How do you grip a protein surface made mostly of loops? This site on the bacterial enzyme 2-amino-4-hydroxy-6-hydroxymethyldihydropteridine diphosphokinase mixes greasy side chains and proline rings with charged groups and exposed backbone. A binder has to cover the nonpolar parts without depriving the polar ones of partners.

The target sequence: MGDVYIGFGSNRDDHLDNLMEALKHLGNFNLIIDRCSSVYATEGVDSGKGMPEFYNMVASFETTLGPKEVLSRCQYVEKLMGKDLTPLVARKIDLDLLYYGNLIICEDNLILPHPLAHRRRFVVIPMVEIAPDFVHPVMGLTMSQLNEKLPEEIGYVNKVKEIM

The starting design, an 84-residue minibinder: MSRFENMSYEEARRILREAVERLKRRGMSPRETVRLLLSLMMGDGAGEVLREAGMSDEEIEEIAEDIAEILDVPVEEVREAFER

This is the structural model for those sequences.
């Protein structure tokens, strides 16, 4: 079972294609896909003027890469897919390293578990789908338990597409 | 930002104490522990986020005292981290 978890987000037109393209790029870097959540349409917490909704998903991976190398691959894919986004506020793809097994890292350029993974419904809900019993390394709660504690009235998170 | 409707202050405090103990057992330094907890609890601006979650100044101080007790550090060091 894969123990590296990456969150995906896109808020531009062709959202699903962007998510699928990012998955494909990561696969080329020795990140072997284990599970993919459904895709969820989510309301952005920063509801700026005319900002489109986000499509979010999470996926788990098996890899021999260390956590810093995984982060570098995520950053590379973001740059590769966003090279032409100069004046736009919308993001073609966001990739977040959420968990690397039970590792706890607190460095200037890498914090694991991701600091916001436990508080973002658009992360926790897809994580419940693929790994309900995964225990947050710091909080000591499963993804299901975290989901029970999040308020339901902050923005929608609606499943729109099953991938696998 | 509205209150956490599905978690009481007492439950949040218990979870926090257990998290600090867990980090201490993992061998993290007090400084790393405080930095990580602030990142996980707040993202940016620890004291402001706690107040927006509905915590009083007294409750914030109780959390700071718990952290200082478990880590065996002066509470002032924890307060300074909250004031960033």
């Amino acid at each position: 079972m894969g123990d590296v978890y990456i969150g995906f987000g896109s808020n531009r037109d062709d959202h699903l294609d962007n998510l699928m393209e990012a998955l494909k790029h990561l696969g080329n870097f020795n990140l072997i896909i284990d599970r993919c959540s459904s895709v969820y349409a989510t309301e952005g917490v920063d509801s700026g003027k005319g900002m489109p909704e986000f499509y979010n998903m999470v996926a788990s991976f098996e890899t021999t890469l260390g956590p810093k190398e995984v982060l570098s691959r995520c950053q590379y894919v973001e740059k590769l897919m966003g090279k032409d986004l100069t004046p736009l506020v919308a993001r073609k793809i966001d990739l977040d390293l959420l968990y690397y097994g039970n590792l706890i890292i607190c460095e200037d350029n890498l914090i694991l578990p991701h600091p916001l993974a436990h508080r973002r419904r658009f992360v926790v809900i897809p994580m419940v789908e693929i790994a309900p019993d995964f225990v947050h390394p710091v909080m000591g709660l499963t993804m299901s338990q975290l989901n029970e504690k999040l308020p339901e009235e902050i923005g929608y998170v609606n499943k729109v597409k099953e991938i696998m | 930002m509205s209150r956490f409707e599905n978690m009481s202050y007492e439950e949040a405090r218990r979870i926090l104490r257990e998290a600090v103990e867990r980090l201490k057992r993992r061998g993290m330094s007090p400084r790393e522990t405080v930095r990580l907890l602030l990142s996980l609890m707040m993202g940016d601006g620890a004291g402001e986020v706690l107040r927006e979650a509905g915590m009083s100044d007294e409750e914030i101080e109780e959390i700071a005292e718990d952290i200082a007790e478990i880590l065996d550090v002066p509470v002032e060091e924890v307060r300074e981290a909250f004031e960033r």

All structures and binding effects here are computed predictions, not experimental measurements.

At the start, the binder's first helix lies against target Ile104 and Val138, while its second meets Cys106, Pro115 and His118. Every target residue named here is numbered above 100, so lower numbers always belong to the binder. Each round makes substitutions in the parent sequence, meaning the best design so far.

Round 1. Which is predicted to bind more tightly, the variant with Arg22Ala and Gly43Met or the parent sequence?

Result: The parent sequence. Its Arg22, in the first helix, hydrogen-bonds to the backbone of target Val138, while loop residue Gly43 grazes Leu116 and Arg119. The variant cannot be placed reliably on the target. Alanine cannot make that side-chain hydrogen bond, and methionine adds bulk to a flexible spot, so either could be responsible.

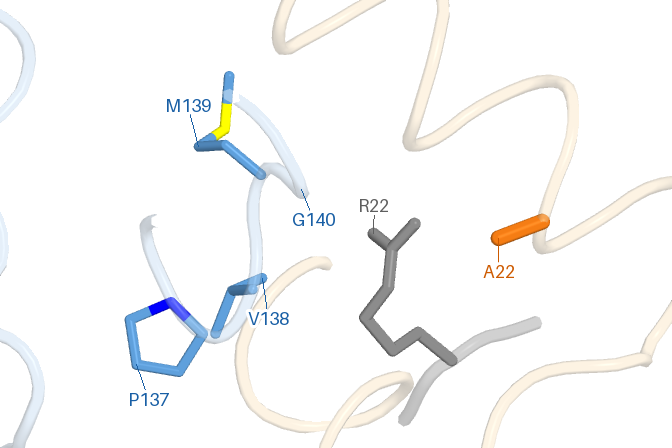
Arg22Ala near target Val138 and Met139, with the variant laid onto the parent's pose, the old side chain gray, the new one orange and target residues blue. These views use one predicted model apiece and draw its polar contacts as dashes; a bond that most other predictions lack is treated as absent in the text.

Round 2. If Met7Ile and Met28Tyr were the only differences from the parent sequence, would binding stay the same?

Result: No, it is predicted to decrease. These loop methionines rest against target Lys149 and Ile104, respectively, and no dependable binding arrangement emerges once both are replaced. Stiffer side chains may fit less easily, though the two effects cannot be separated.

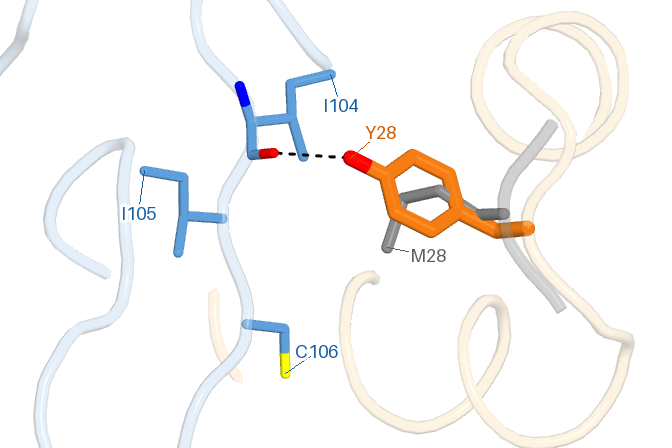
Met28Tyr beside target Ile104, Ile105 and Cys106.

Round 3. Does Glu11Asp favor or disfavor binding?

Result: It disfavors binding in the prediction. Glu11 reaches from the first helix to form a salt bridge with target Lys149. Aspartate keeps the charge but is one carbon shorter, and with it the binder's placement becomes uncertain. This suggests that the charge also needs enough reach.

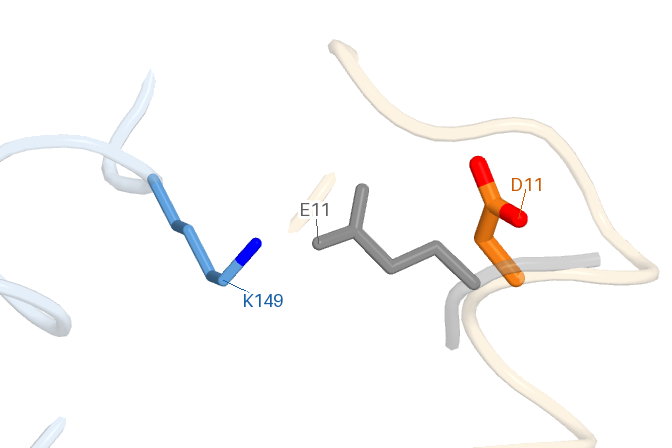
Glu11Asp next to target Lys149.

Round 4. Compare a variant carrying Glu5Asp, Ile15Val and Met41Leu with the parent sequence: which binds more tightly?

Result: The parent is expected to. Its Glu5 sits near the like charge of target Glu153, Ile15 brushes Met139, Leu141 and Lys149, and the backbone of Met41 hydrogen-bonds to Arg119. Each substitution looks conservative, yet together they leave no trustworthy model of the complex, so the contacts cannot identify a culprit.

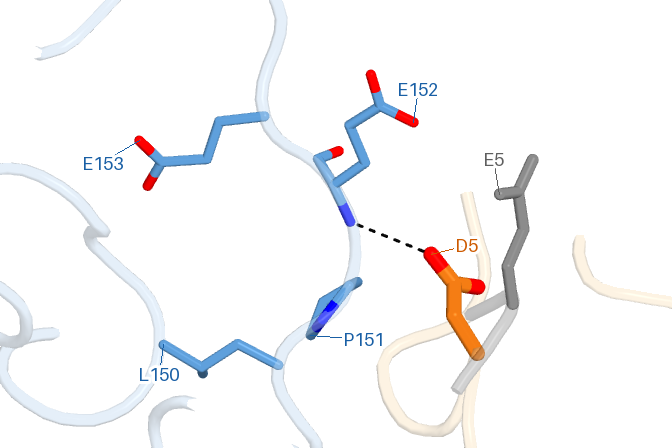
Glu5Asp alongside the target loop from Leu150 to Glu153.

Round 5. Would binding be unchanged with Met28Glu and Gly43Ala?

Result: No, computed binding weakens, and the variant finds no convincing position. Glutamate puts a charge where Met28 covers the nonpolar target Ile104, a plausible penalty. Alanine may also restrict the binder loop near Leu116 and Arg119, since glycine allows backbone angles that other residues resist.

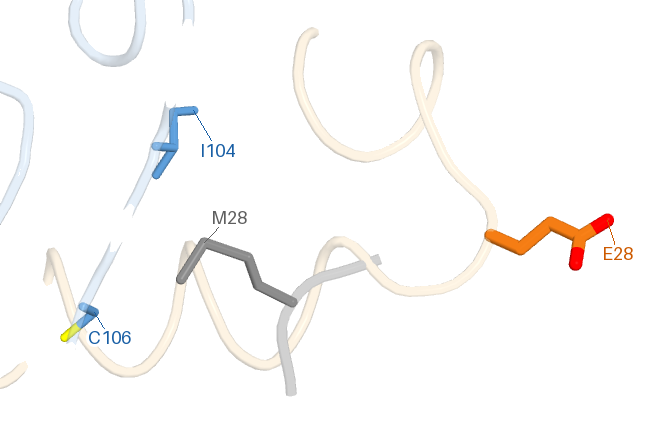
Met28Glu near target Ile104 and Cys106, with the variant superimposed on the parent's pose.

Round 6. Do Met7Val and Met41Lys together help or hinder binding?

Result: Neither, as predicted binding is about the same. Val7 keeps methionine's contact with target Lys149. In the second helix, Lys41 trades a backbone hydrogen bond to Arg119 for packing against Leu116 and Arg119, while binder Met42 picks up Met139. Gains and losses may cancel, and the parent sequence stays.

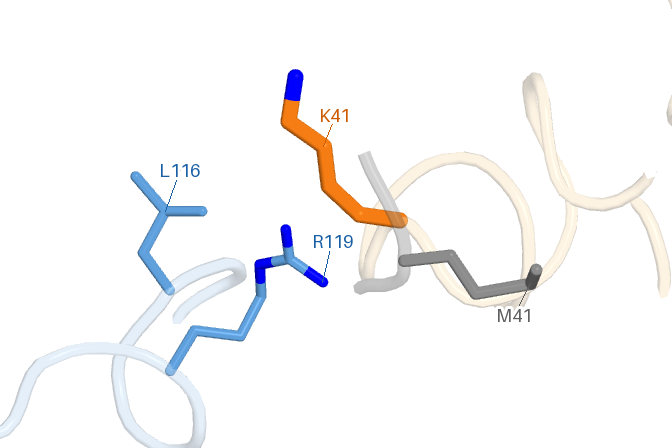
Met41Lys with target Leu116 and Arg119.

Round 7. Which holds the target more tightly, the Ile15Val and Leu40Ile variant or the parent sequence?

Result: The parent, by prediction. Its Leu40, in the second helix, nestles against target Pro115, His118 and Val138, and its backbone hydrogen-bonds to His118. The variant has no well-defined placement. Isoleucine branches closer to the backbone and may spoil that fit, but shortening Ile15 could matter too.

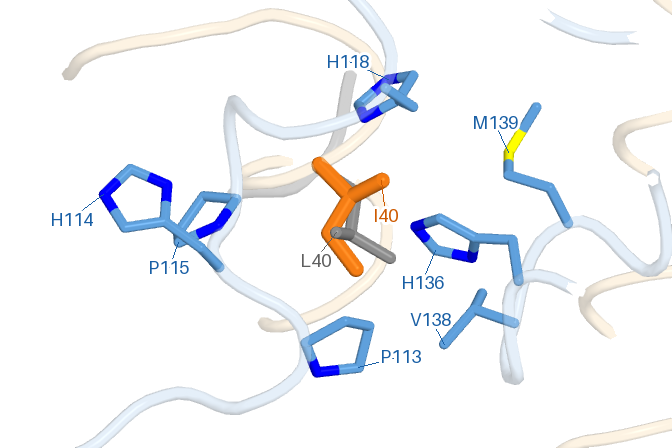
Leu40Ile among target Pro115, His118 and Val138.

Round 8. If only Arg35Gln and Val75Glu were introduced, would binding remain the same?

Result: Yes, modelled binding is roughly unchanged. Arg35, in the second helix, leans on target Cys106 and forms a salt bridge with Asp108, whereas Gln35 only skims Cys106. Position 75, in the fifth helix, makes no lasting target contact either way. This salt bridge appears dispensable, and neither substitution is kept.

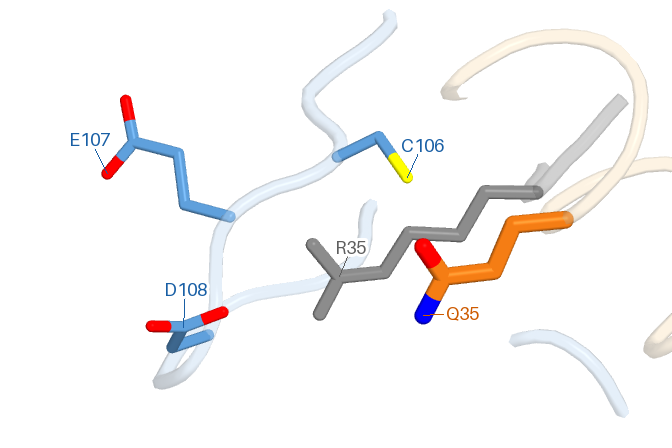
Arg35Gln facing target Cys106, Glu107 and Asp108.

Round 9. Does the combination of Arg3Tyr, Met28Phe and Val49Tyr favor or disfavor binding?

Result: It favors binding by a large predicted margin, and all three substitutions enter the parent sequence. Arg3, in the opening loop, has no stable partner, but Tyr3 settles among target His118, Arg119, Met139, Leu146, Lys149 and Leu150 and hydrogen-bonds to the Leu146 backbone. Tyrosine suits such mixed surroundings, offering a broad ring for packing and a hydroxyl for polar groups.

Phe28 retains the Ile104 contact, Tyr49 in the third helix just reaches His118 and Arg119, and Met41 loses its backbone bond to Arg119. Tyr3 looks like the main contributor, but it is never tested alone.

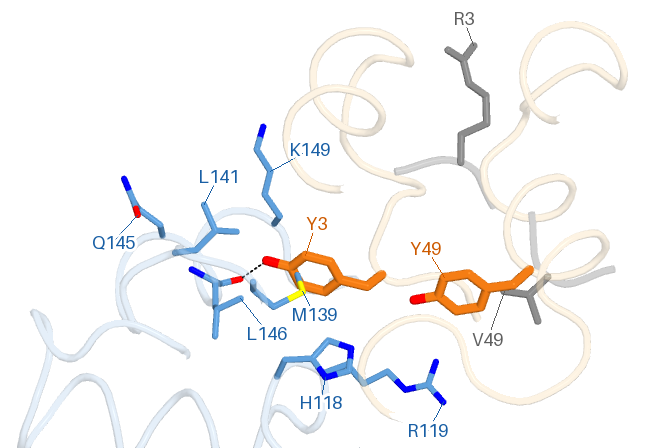
Arg3Tyr and Val49Tyr near target His118, Arg119, Met139 and Leu146, with the earlier binder laid onto the variant's pose.

Round 10. Set a variant with Glu11Ser, Ile15Val and Arg26Val against the parent sequence: which binds more tightly?

Result: The parent, by a wide computed margin. Serine cannot reproduce the salt bridge from Glu11 to target Lys149. Arg26, in the first helix, lies along Ile104 and hydrogen-bonds to the Asn102 backbone, a double role valine cannot fill. Ile15, lightly touching Met139 and Leu141, is trimmed as well. Any of these could explain why the variant has no reliable bound position.

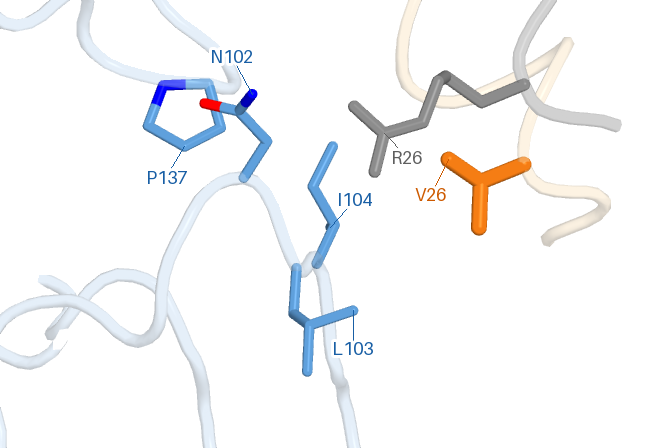
Arg26Val near target Asn102, Leu103 and Ile104.

Round 11. If Met41Ile were the only difference from the parent sequence, would binding remain the same?

Result: No, it is predicted to increase, and Ile41 is carried forward. By now Met41 sits against target Val138 and Met139, and isoleucine keeps those partners, while binder Arg35 gains a hydrogen bond to the Cys106 backbone. A less flexible hydrophobic side chain may pay less to settle here, though the similar contacts leave the reason open.

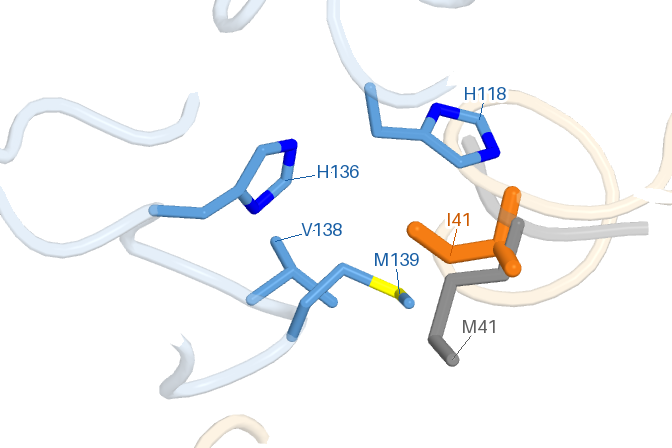
Met41Ile beside target His118, Val138 and Met139.

Round 12. Do Asn6Glu and Ile41Glu work for or against binding?

Result: Strongly against, the prediction says. Glu41 gives up the packing with target Val138 and Met139 and instead bonds to Arg119 through its backbone. In the opening loop, Glu6 exchanges a hydrogen bond to the Leu150 backbone for one to that of Glu152, and meets Pro151. Other contacts shift too, with binder Phe4 leaving Met139 and Glu5 leaving Pro151. The cost of burying a charge at position 41 is a likely cause, though not an isolated one.

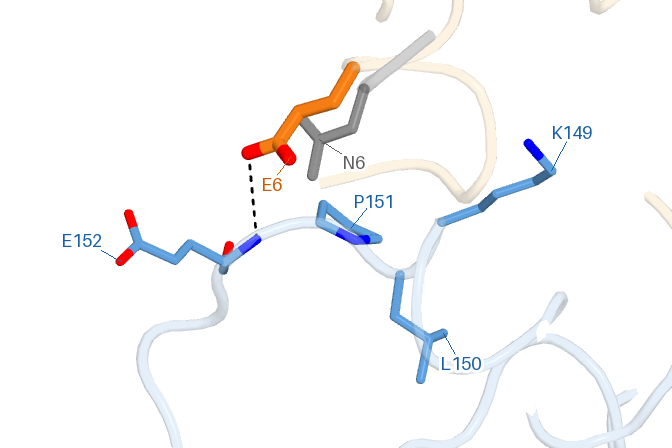
Asn6Glu along target Leu150, Pro151 and Glu152.

Round 13. Which is the tighter binder, the parent sequence or its Phe28Leu and Met42Gly variant?

Result: The variant is predicted to be, and it becomes the parent. Leu28 still covers target Ile104, so a ring seems unnecessary there. Loop residue Met42 has no persistent contact, and Gly42 only brushes Arg119. Nearby, binder Leu40 regains Pro115 and its backbone bond to His118, Arg35 swaps its Cys106 hydrogen bond for the Asp108 salt bridge, and Met1 and Leu36 let go of Arg119 and Ile104, respectively. Glycine may let the second helix reseat, but either substitution could drive the gain.

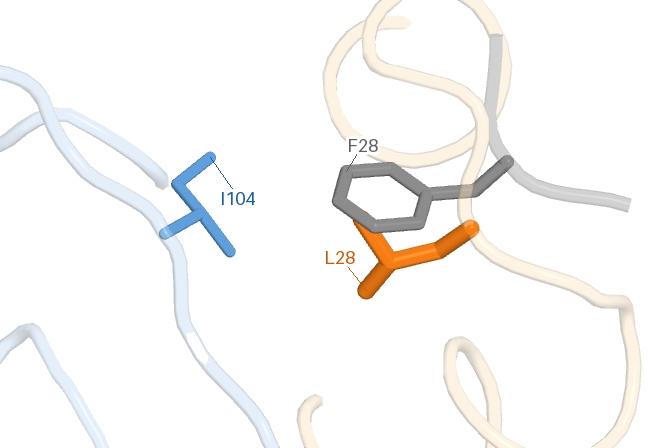
Phe28Leu against target Ile104.

Round 14. Would binding hold steady with Leu36Tyr and Ser39Leu?

Result: No, it is expected to strengthen, and both are kept. The parent's Leu36 and Ser39, in the second helix, make only glancing contact. Tyr36 presses against target Cys106, Ile111, Pro113 and Val138 and hydrogen-bonds to the Pro113 backbone, while Leu39 covers Pro115. Binder Leu40 shifts from Pro115 and Val138 to Met139. Together, the larger side chains seem to fill space left open over a nonpolar patch.

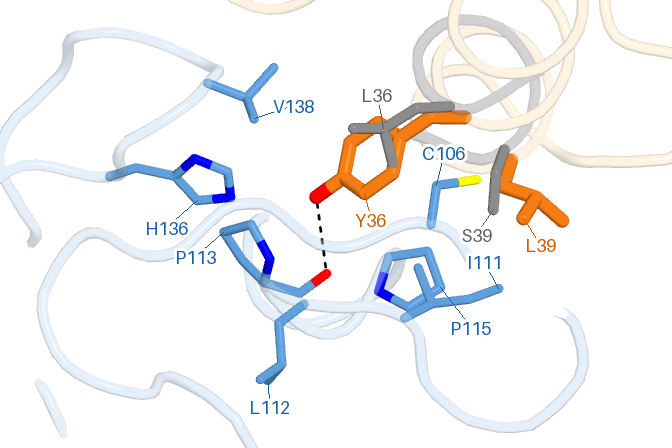
Leu36Tyr and Ser39Leu among target Cys106, Ile111, Pro113, Pro115 and Val138.

Round 15. Does Asn6Arg favor or disfavor binding?

Result: It does neither in the prediction, so Asn6 stays. Arginine preserves the hydrogen bond to the backbone of target Leu150 and adds packing against Pro151. Perhaps the cost of ordering a long side chain offsets the extra contact.

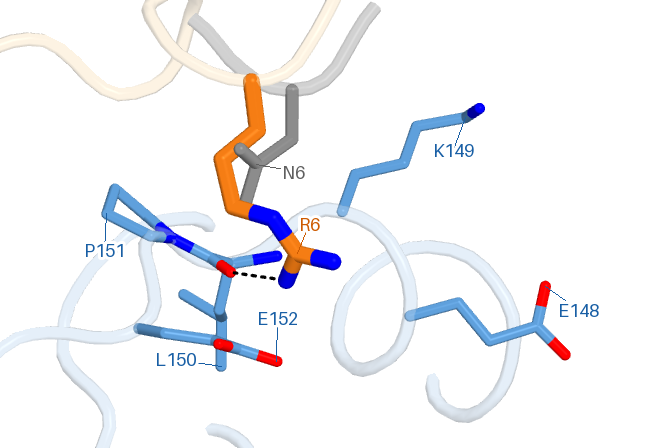
Asn6Arg near target Leu150 and Pro151.

Round 16. Compare the Met1Tyr and Gly42Tyr variant with the parent sequence: which binds more tightly?

Result: The parent, with the variant predicted to be far weaker. Tyr1 keeps methionine's contact with target Pro151 and adds Arg119, and both tyrosines bond to Arg119 through their backbones. Binder Phe4 also regains Met139. However, Glu5 loses Pro151 and Asn6 loses its bond to Leu150. The rings may displace the opening loop, or position 42 may miss glycine's flexibility, but the contacts alone do not explain so large a drop.

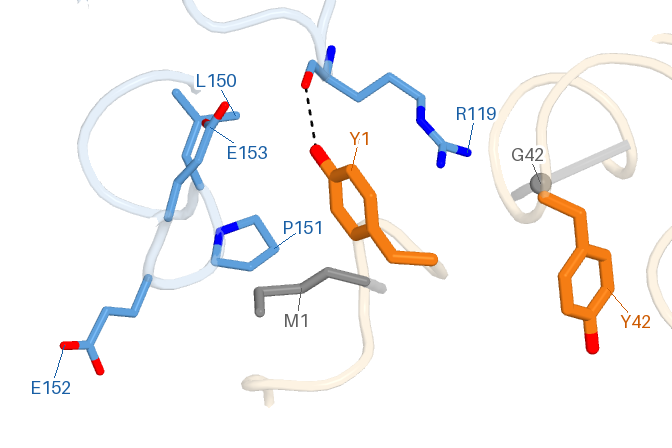
Met1Tyr and Gly42Tyr around target Arg119, Leu150 and Pro151.

Round 17. If Glu32Gln and Asp44Glu were the only changes, would binding remain the same?

Result: Yes, computed binding is about equal, and the parent stays. In the second helix, Glu32 rests on target Cys106, whereas Gln32 hydrogen-bonds to its backbone, apparently an even trade. Loop position 44 has no consistent target contact with either side chain.

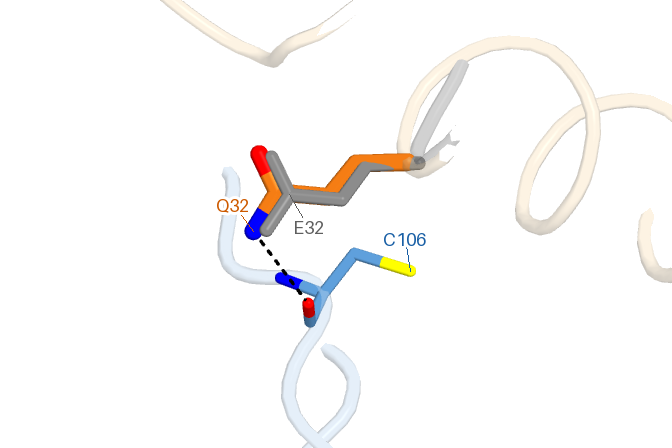
Glu32Gln beside target Cys106.

The best design overall comes from round 14 and carries Arg3Tyr, Met28Leu, Leu36Tyr, Ser39Leu, Met41Ile, Met42Gly and Val49Tyr. It is predicted to bind far better than the starting design, and its interface is modelled with confidence.

Its sequence: MSYFENMSYEEARRILREAVERLKRRGLSPRETVRYLLLLIGGDGAGEYLREAGMSDEEIEEIAEDIAEILDVPVEEVREAFER

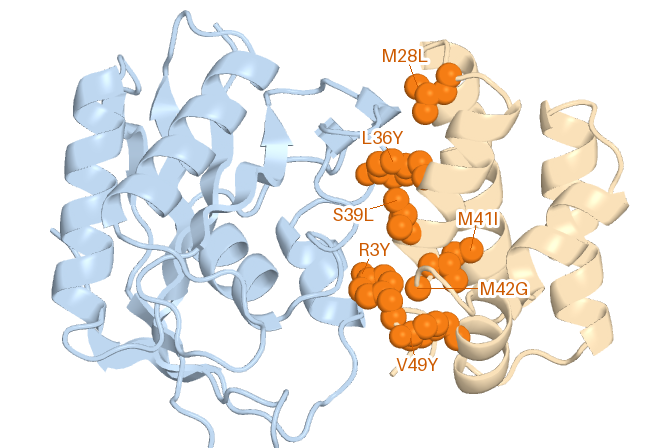
The whole final complex, with the target pale blue, the binder pale orange and side chains that differ from the start as orange spheres.

So what does this target want? The predictions favor nonpolar coverage combined with hydrogen bonds to exposed backbone. Tyrosine supplies both at binder position 3, beside target Met139 and Leu146, and at position 36, beside Ile111 and Pro113. Aliphatic side chains complete the packing, with leucine at 28 on Ile104, at 39 on Pro115 and at 40 on His118, and isoleucine at 41 on Val138 and Met139, followed by glycine at 42. Of these choices, only Ile41 shows its benefit in isolation.

Among the polar contacts, the predictions favor a full-length glutamate at 11 for target Lys149 and, less certainly, arginines at 22 and 26 for the Val138 and Asn102 backbones. Positions 6, 32 and 35 each tolerate at least one other polar side chain.

They argue against shortening Glu11 and, on the evidence of combined substitutions, against acidic residues at 28 or 41, valine at 15, tyrosines at both 1 and 42, and replacing Gly43. Extra contacts do not always raise predicted affinity, so judge each new side chain by what happens to the rest of the interface.